Mutating an antibody against a LAGLIDADG endonuclease domain

The starting design is an antibody Fv whose heavy and light chains both rest on a largely helical patch of the target, a homing endonuclease LAGLIDADG domain-containing protein from Agaricomycetes. Every structure here is computed, and every statement about binding is a prediction drawn from a modelled interface, not a measurement.

Target sequence: MNKALKEMLVGVILGDAHIKKTGLNKAFISFEQSIKKLDYLNHLLTITKNEGLSLMNDKLREYTRTDLRNSSISQSGYFRTHSIEQLKPIADLFLDYSGKKVIPLNIAEHLTPRSLAFWIMDDGQHVKNGGLTLCTTPP

Starting design: VH: DVQLQESGPSLVKPSQTLSLTCSVTGDSRRNLALSWIRKFPGNRLEYMGYVFIVGYTLYNPSLKSRISITRDTSKNQYYLDLNSVTTEDTATYYCANRSGIYWGQGTLVTVSA VL: DIVLTQSPATLSVTPGNSVSLSCRASQSVNFFLHWYQQKSHESPRLLIKYNSLRASGIPSRFRGRGRGTRFRLSINSVETEDFGMYFCQQFLDLPFTFGGGTKLEIK

A model of the two together, with the target as the first chain:
């Protein structure tokens, strides 16, 4: 996995991207963004494709959700990779033994300014972090 | 909403350490990263650095030898220390959340003999 | 360092007219660019995040465009409350540099 791809993946997985292990040696990543950020999602698709990750879909899917509690409507774009062995190392970094996304204790060894730029794009300041448990939450 | 407030001395002598505090209130769990930015006379803005979870910091390379950004998670406070100041460090200092959505009101620090 | 060059330094406009402010980066920042407004005696206010997404509460007369090295902030039908300083900032690489600003003033 080249440096540019790893920097992007670290950033987006800390943010909104979903990563899941499949089988013994594989993982996939799925990407979802509000339709207001569709140009950004296309950029992620282009990077992912150009860096050689096998994609389940080579065009974005769009879908609409209605929040039943308040009837609000939101639209999103989505794509994902196939389950591939290339993603196992980064899945091991971010997933605990039960498959839940966590912030690893050694995250500082993997962060770069570029990773943080991608993380900023995902509005991670509202951080429920896609199900991440915050390792640094105060007592 | 997140609310940010800078505090500290308004006057610091050359060669001393400038120390500021940013207090964060509101939904503080959403503010995993905090930046310090300063505005010089003449309206020039300079990004100083920031601190992320687990204490990961990124500093402006021009300040790296003099700057320290730390946090106290139990108090929801973030600290800026800038060592060996000169009159060229006279500026209004702001704290801001990592994406710049919320900024503090700013505090003017004058470095003067 | 990625240098952001804003032009013009000062832009005089009669309220009701439209303007366009320029920000040029010394190397590509893709769309990792914010626009801020700062009025006298106020903190900076985020206008446009991620190159083109208006921040909450920002009127539709503000529009960001561009990608890579060339970015513009448009203000259609300038209102009297729009006068002040405008800054661009890149957040792709450290240091997360700002442009020198454009002062928007009444003609």
């Amino acid at each position: 996995m080249n440096k540019a791809l790893k920097e992007m993946l670290v950033g987006v997985i800390l943010g909104d991207a979903h990563i899941k292990k499949t089988g013994l040696n594989k993982a996939f990543i799925s990407f979802e963004q509000s339709i207001k950020k569709l140009d950004y999602l296309n950029h992620l698709l282009t990077i992912t494709k150009n860096e050689g990750l096998s994609l389940m879909n080579d065009k974005l899917r769009e879908y609409t959700r209605t929040d039943l509690r308040n009837s609000s409507i939101s639209q999103s774009g989505y794509f994902r990779t196939h389950s591939i062995e290339q993603l196992k190392p980064i899945a091991d970094l971010f997933l605990d033994y039960s498959g839940k996304k966590v912030i690893p204790l050694n995250i500082a060894e993997h962060l770069t300014p570029r990773s943080l730029a991608f993380w900023i794009m995902d509005d991670g300041q509202h951080v429920k972090n896609g199900g991440l448990t915050l390792c640094t939450t105060p007592p | 909403d997140v609310q940010l407030q800078e505090s500290g001395p308004s006057l610091v002598k050359p060669s001393q350490t400038l120390s500021l505090t940013c207090s964060v209130t509101g939904d503080s769990r959403r503010n995993l990263a905090l930046s310090w930015i300063r505005k010089f006379p003449g309206n020039r803005l300079e990004y100083m650095g920031y601190v992320f979870i687990v204490g990961y910091t990124l500093y402006n390379p021009s300040l790296k030898s003099r700057i320290s950004i730390t946090r106290d998670t139990s108090k929801n406070q973030y600290y800026l220390d800038l060592n060996s100041v000169t009159t060229e460090d006279t500026a209004t200092y702001y704290c801001a959340n990592r994406s710049g959505i919320y900024w503090g009101q700013g505090t003017l620090v004058t470095v003067s003999a | 360092d990625i240098v952001l060059t804003q032009s013009p330094a000062t832009l005089s406009v009669t309220p009701g007219n439209s303007v366009s402010l320029s920000c040029r980066a010394s190397q590509s920042v893709n769309f990792f660019l914010h626009w801020y407004q700062q009025k006298s005696h106020e903190s900076p206010r985020l206008l446009i995040k991620y190159n083109s997404l208006r921040a909450s509460g920002i009127p539709s007369r503000f529009r960001g465009r561009g990608r890579g090295t060339r970015f513009r902030l448009s203000i259609n039908s300038v209102e009297t409350e729009d006068f002040g300083m405008y800054f661009c900032q890149q957040f792709l690489d450290l240091p997360f540099t700002f442009g020198g600003g454009t002062k928007l003033e009444i003609k």

H: and L: mark heavy- and light-chain residues, and residues without a prefix belong to the target. Numbering is sequential along each chain.

The heavy chain gathers around target L116 and W119, while the light chain covers A117, F118 and M121 and reaches H43. Salt bridges join L:K49 to D123 and L:D93 to R114. Each variant is built on and compared with the working design, the best so far, which at first is the starting design.

We begin with H:R30->K/L:L53->F/L:F91->W. H:R30 hydrogen-bonds to H126, L:L53 has no steady contact, and L:F91 lies against M121. The variant is expected to weaken binding greatly. No reliable pose emerges, so we cannot read new contacts or blame any one mutation.

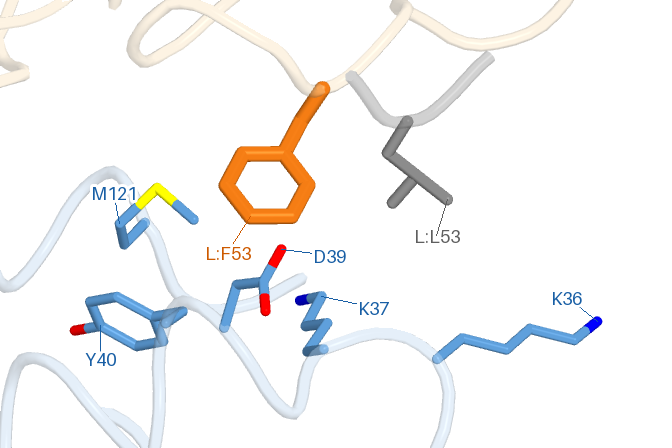
L:L53->F near target K37, D39 and Y40, with the old side chain in gray, the new one in orange and target residues in blue. Dashes in these pictures mark polar contacts in a single prediction; a bond that most other predictions lack is treated as absent in the text.

In H:L32->I/H:A33->G/H:R98->N, all the old residues touch W119. H:L32 also meets L134, and H:R98 meets G124 and hydrogen-bonds to the W119 backbone. What this produces is essentially unaltered predicted binding, and it is not adopted. The pose shifts: H:I32 contacts W119, I120 and G124, H:G33 loses touch, and H:N98 rests on I120. New packing may offset the lost hydrogen bond.

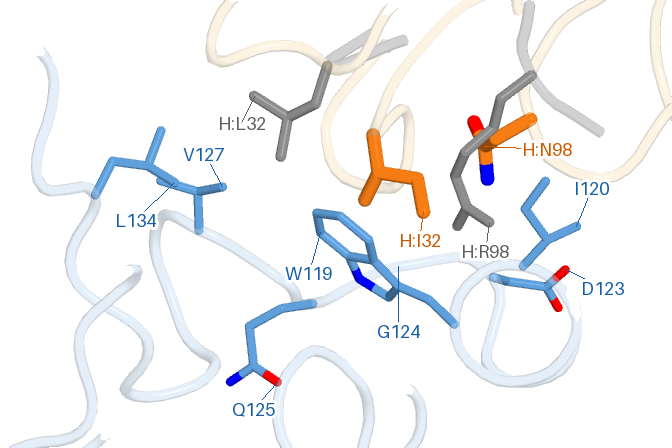
H:L32->I and H:R98->N with target W119, I120, G124 and L134.

H:R98->Q/H:S99->D changes that same arginine and its CDR-H3 neighbour, which only grazes I120. In the modelling, the pair appears to compromise binding severely, and no dependable pose is found. Trading a positive charge for a negative one near acidic D123 could be unfavorable, though the two changes cannot be separated.

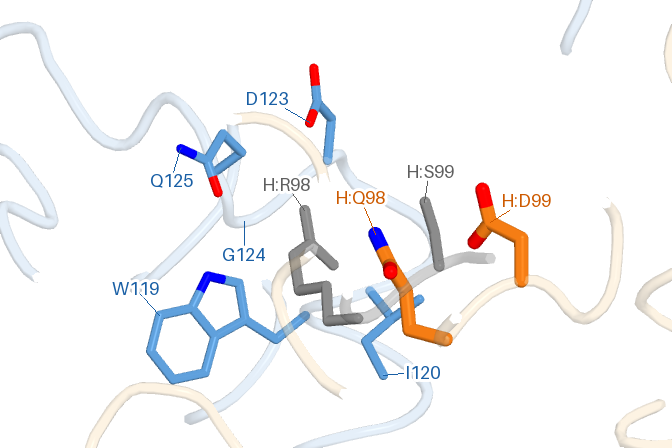
H:R98->Q and H:S99->D with target W119, I120 and D123.

H:R30->S/H:S99->Y shortens the side chain bonded to H126 and enlarges the one brushing I120. This is expected to weaken binding sharply. Again the placement is too uncertain to interpret, and the starting design stays.

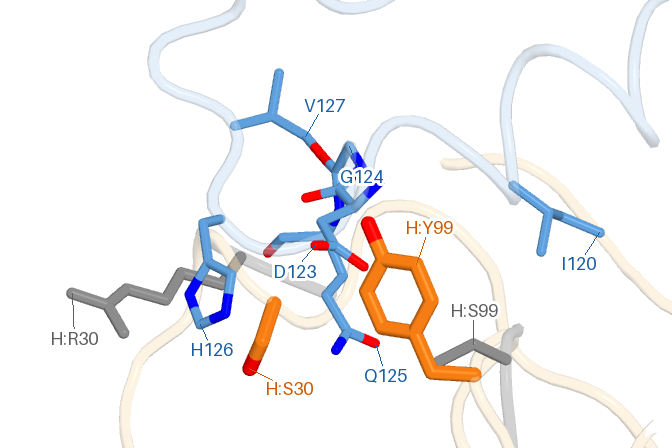
H:R30->S and H:S99->Y, laid onto the earlier design's pose, with target I120, D123 and H126.

Next is H:L32->N/L:N30->D/L:K49->Y. H:L32 sits against W119 and L134, L:N30 has no regular partner, and the framework residue L:K49 pairs with D123. The predicted result is tighter binding, and this becomes the working design. In a shifted pose, L:Y49 lies against K37 and M121, L:D30 hydrogen-bonds to H43, and L:S52 bonds to D39. H:N32 makes no steady contact, and H:R30 leaves H126. An aromatic ring suits methionine and the aliphatic stem of lysine, which may help repay the lost salt bridge, but the credit belongs to the set.

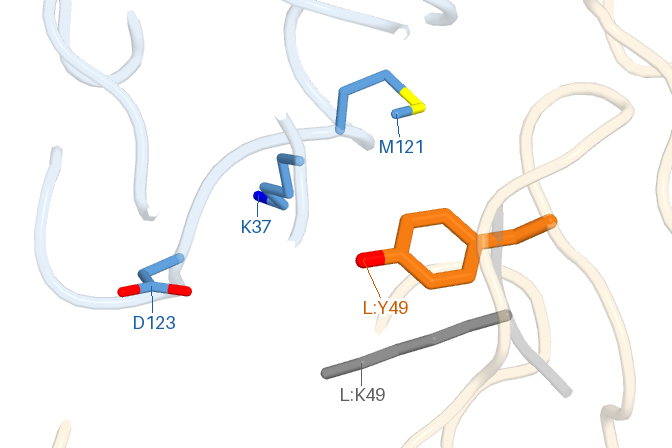
L:K49->Y with target K37, M121 and D123.

Now consider L:Y50->W/L:D93->N. L:Y50, in CDR-L2, contacts Y40, H43 and M121 and hydrogen-bonds to H43, while L:D93 by now merely skims P113. Per the computation, the pair appears to boost binding, and both mutations are carried forward. L:W50 keeps the tyrosine's packing partners and adds D39, while L:N93 stays marginal. The broader indole ring may cover this surface well enough to outweigh the hydrogen bonds lost from position L:50 to H43 and from L:S52 to D39.

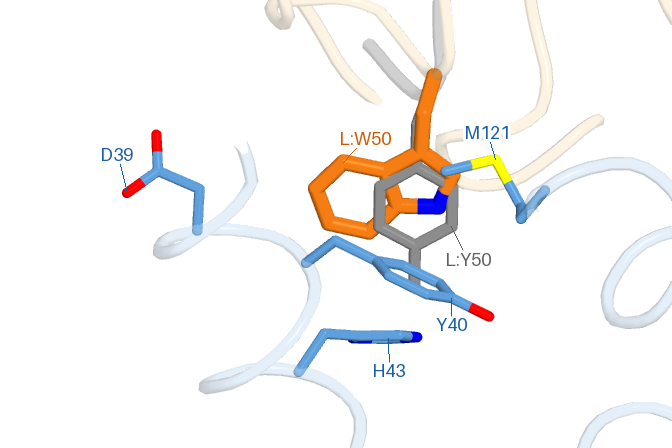
L:Y50->W with target D39, Y40, H43 and M121.

H:F52->S/L:W50->Y replaces a phenylalanine lying on W119 and the tryptophan spanning D39, Y40, H43 and M121. It is expected to weaken binding by a wide margin. H:S52 still touches W119, but the pose moves. L:Y50 gives up D39 for F118 and a hydrogen bond to the A117 backbone, and L:F91 leaves M121. Shrinking an aromatic on each chain plausibly loosens the fit despite the new contacts.

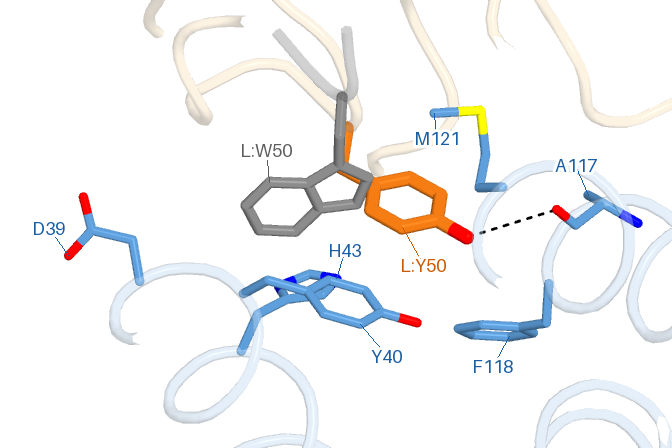
L:W50->Y with target D39, Y40, H43, A117, F118 and M121.

H:D27->E/L:Y49->L alters a residue with no steady contact and the tyrosine resting on M121. What the model produces is far weaker binding. H:E27 stays out of contact and L:L49 still reaches M121, so the contacts do not explain the drop. Leucine may be a poor substitute for a flat ring, but that change is not isolated.

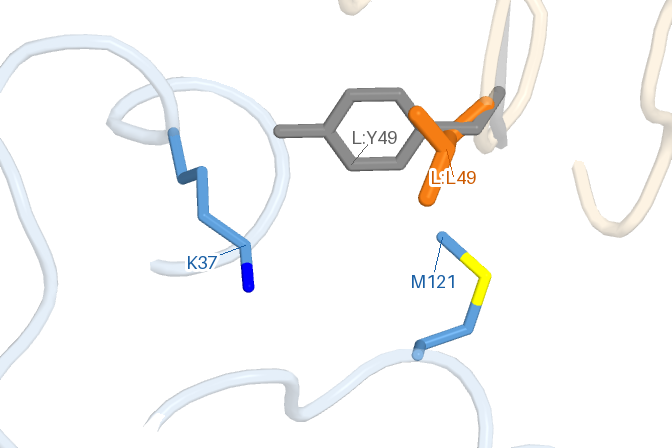
L:Y49->L with target K37 and M121.

H:G100->L adds a side chain at a CDR-H3 position that has no lasting contact with the target. By prediction, it appears to compromise binding. The leucine finds no partner either, although H:F52 picks up I103. Glycine permits backbone shapes that other residues resist, so the cost may lie within the loop.

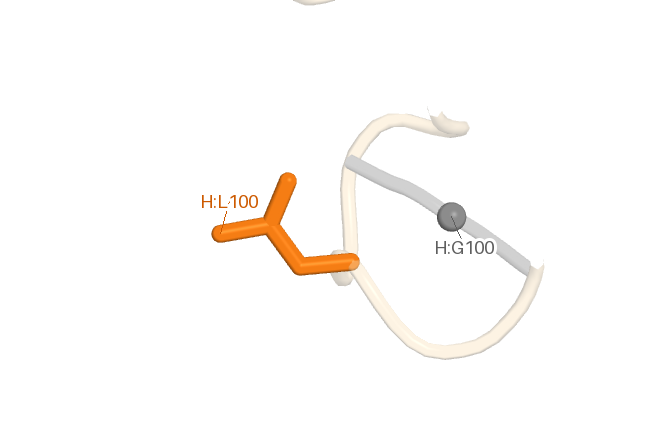
H:G100->L, with no target residue close enough to be drawn.

In H:R30->T/H:V54->Q/L:W50->Y, the arginine lightly brushes D123, G124 and H126, the valine contacts I103, and the tryptophan covers its patch between D39 and M121. The combination is expected to weaken binding. As the pose shifts, H:T30 loses touch, H:Q54 only grazes P139, and L:Y50 trades D39 for a hydrogen bond to H43. Each position gives up some contact, so the cost may be shared.

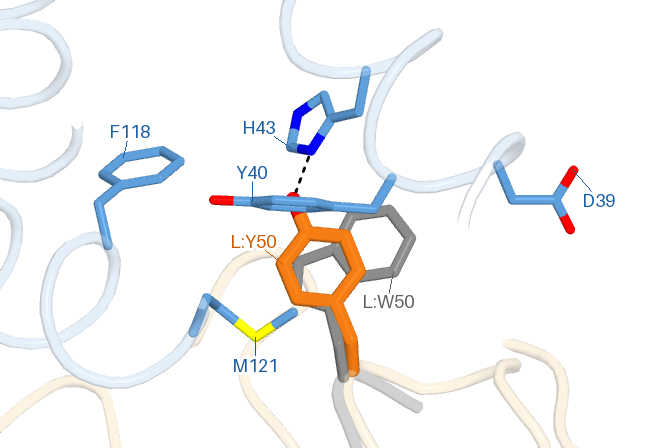
L:W50->Y with target D39, Y40, H43 and M121.

L:Y49->P changes only the framework tyrosine on M121. What it produces is much weaker predicted binding. Proline still touches M121, but the pose moves, and neighbouring L:W50 slips off D39 and H43 toward F118. Proline lacks the ring's broad face and constrains the backbone, so it probably disturbs how CDR-L2 is presented.

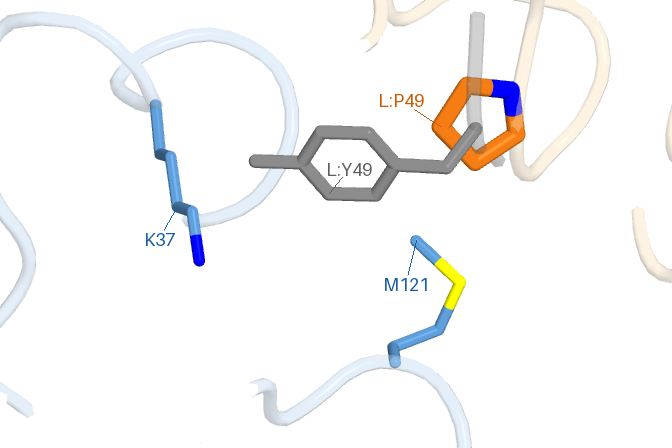
L:Y49->P with target K37 and M121.

H:N32->S/H:S99->G/L:D30->N alters residues that skim W119, rest on I120 and skim H43, respectively. In the model, the set appears to compromise binding heavily. H:S32 remains marginal, H:G99 barely reaches I120 and M121, and L:N30 loses H43. The pose shifts, separating L:W50 from D39, L:L53 from K37 and L:F91 from M121. These modest residues may collectively help position the larger ones.

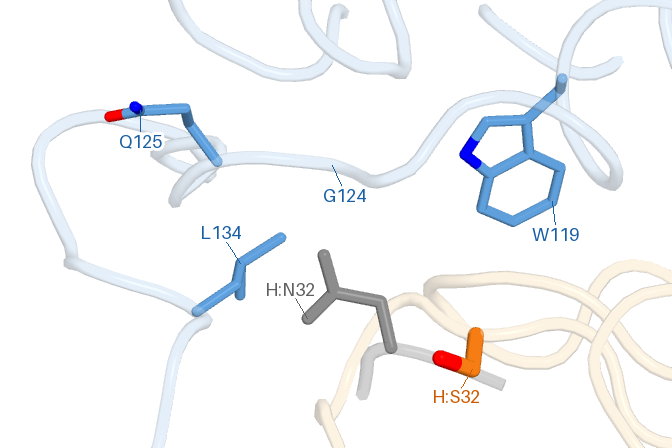
H:N32->S with target W119, G124 and L134.

H:F52->W/L:W50->Y enlarges the ring on W119 and shrinks the one covering D39, Y40, H43 and M121. It is expected to weaken binding. H:W52 keeps W119 and adds L14, I103 and I107, while H:V54 loses I103. L:Y50 again exchanges D39 for a bond to H43. The extra hydrophobic reach does not carry the pair, though its effect alone is unknown.

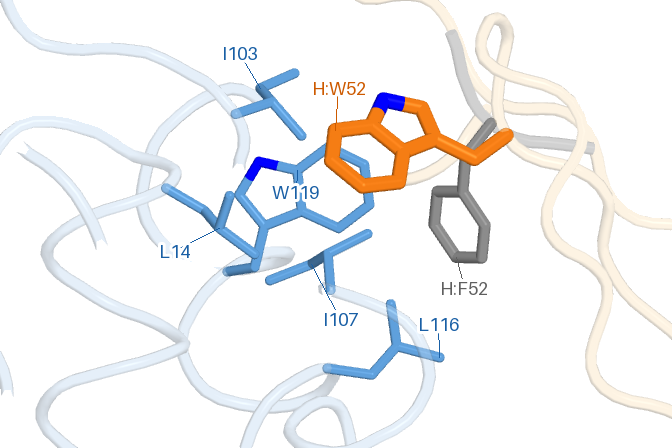
H:F52->W with target L14, I103, I107 and W119.

L:F96->L trims a CDR-L3 residue that has no steady target contact. The computed outcome is tighter binding, and this variant becomes the working design. Leucine makes no steady contact either, but H:R30 gains a salt bridge to D123. The effect is presumably indirect: this position typically lies where the antibody chains meet, and a smaller side chain could let them settle differently.

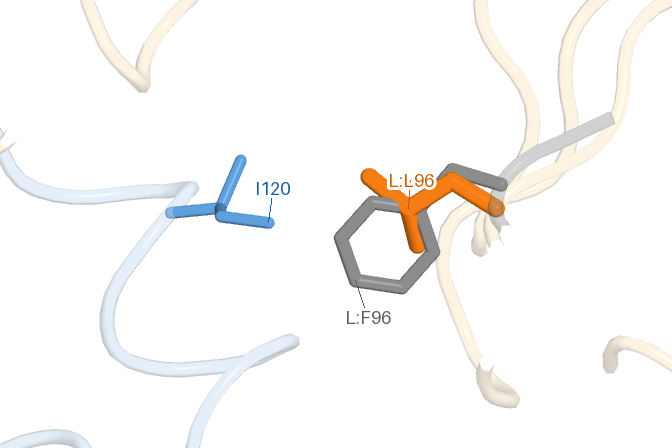
L:F96->L with target I120.

L:W50->Y now comes alone, replacing the indole that lies across D39, Y40, H43 and M121. Per the modelling, it appears to compromise binding. Tyrosine hydrogen-bonds to H43 but misses D39, and the shifted pose brings H:A33 onto W119 while breaking the H:R30 salt bridge. This isolates a predicted preference for tryptophan, probably for its wider coverage, and suggests that the same reversion contributed to the earlier losses.

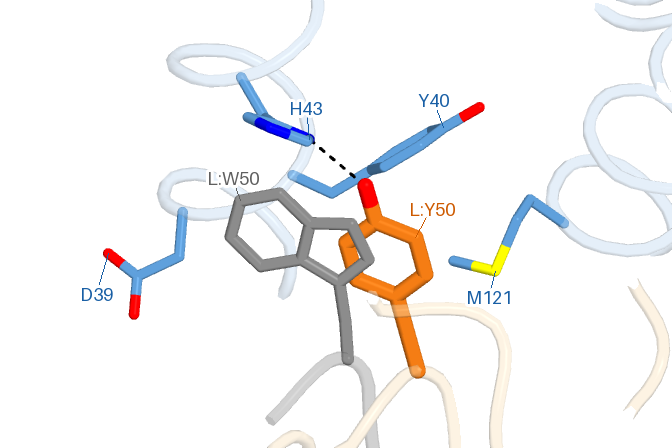
L:W50->Y with target D39, Y40, H43 and M121.

H:A33->L/L:W50->Y/L:L96->F combines that reversion with larger side chains at two positions lacking steady contacts. It is expected to weaken binding. H:L33 reaches L116 and W119, L:F96 meets L116, and new hydrogen bonds form elsewhere, but H:L58 loses L116 and L:Y50 misses D39. The additions apparently fail to make up for undoing two favorable mutations.

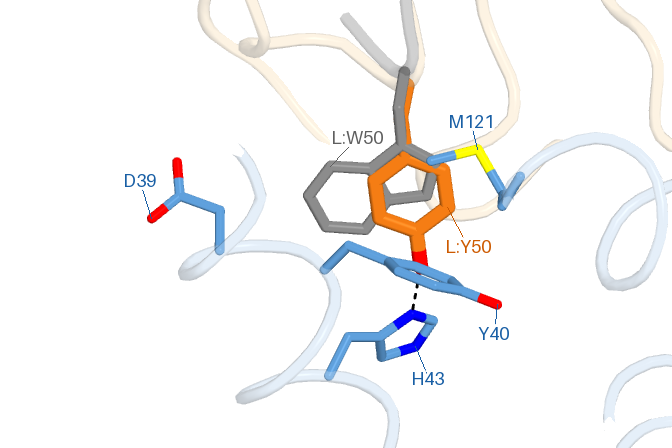
L:W50->Y beside target D39, Y40, H43 and M121.

H:V54->L/L:W50->Y lengthens a valine that now rests on L134 and again removes the indole reaching D39. What this produces is weaker predicted binding. H:L54 contacts I103 instead, H:Y56 gains I107, and L:Y50 keeps Y40, H43 and M121 without a hydrogen bond. The tyrosine could account for the loss, so we learn little about the leucine.

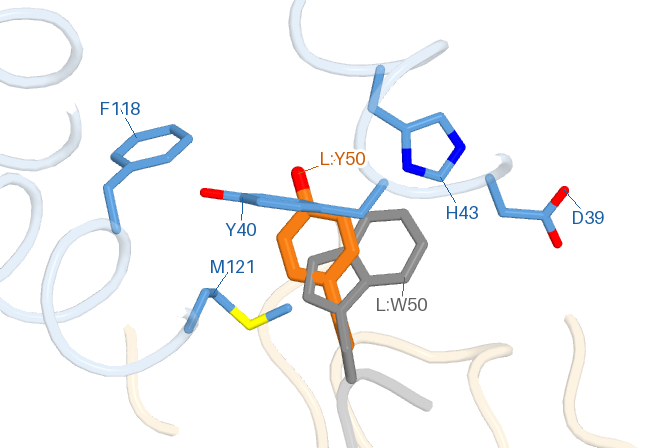
L:W50->Y with target D39, Y40, H43, F118 and M121.

The best design overall carries H:L32->N/L:N30->D/L:K49->Y/L:Y50->W/L:D93->N/L:F96->L. It is predicted to bind far better than the starting design, and its interface is modelled with confidence.

Final design: VH: DVQLQESGPSLVKPSQTLSLTCSVTGDSRRNNALSWIRKFPGNRLEYMGYVFIVGYTLYNPSLKSRISITRDTSKNQYYLDLNSVTTEDTATYYCANRSGIYWGQGTLVTVSA VL: DIVLTQSPATLSVTPGNSVSLSCRASQSVDFFLHWYQQKSHESPRLLIYWNSLRASGIPSRFRGRGRGTRFRLSINSVETEDFGMYFCQQFLNLPLTFGGGTKLEIK

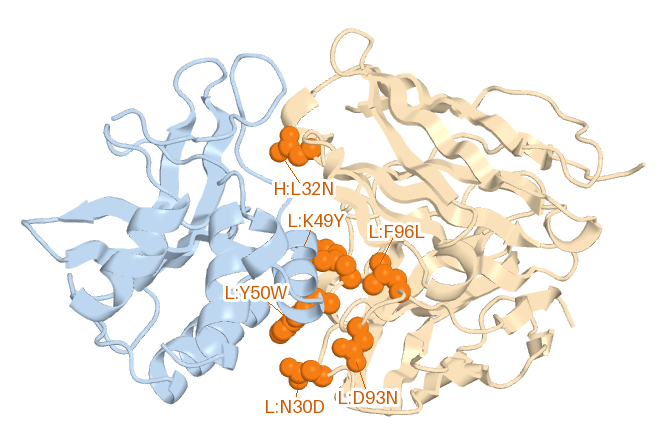
The whole final complex, with the target in pale blue, the binder in pale orange and side chains that differ from the start as orange spheres.

For this target, the predictions favor aromatic and aliphatic coverage of the helical stretch from P113 to M121. H:F52 lies on L116 and W119, H:L58 on L116, H:Y50 on I120, L:F32 on A117 and F118, and L:F91 on A117, I120 and M121, with L:L92 and L:L94 at R114 and P113. Most of these were never varied, so their importance is inferred from the structure. The clearest preference is tryptophan at L:50, spanning D39, Y40, H43 and M121, supported by tyrosine at L:49 against K37 and M121.

At the polar edge, the modelled interface surrounds D123 with positive charges and hydrogen-bond donors: H:R30 forms a salt bridge, H:S99 hydrogen-bonds to it, and H:R98 bonds to the backbone there and at W119. Away from direct contact, the predictions favor leucine over phenylalanine at L:96 and glycine over leucine at H:100. They argue against proline at L:49 and tyrosine at L:50 and, less certainly because other mutations came along, against leucine at L:49, serine at H:52, or replacing H:R30 or H:S99.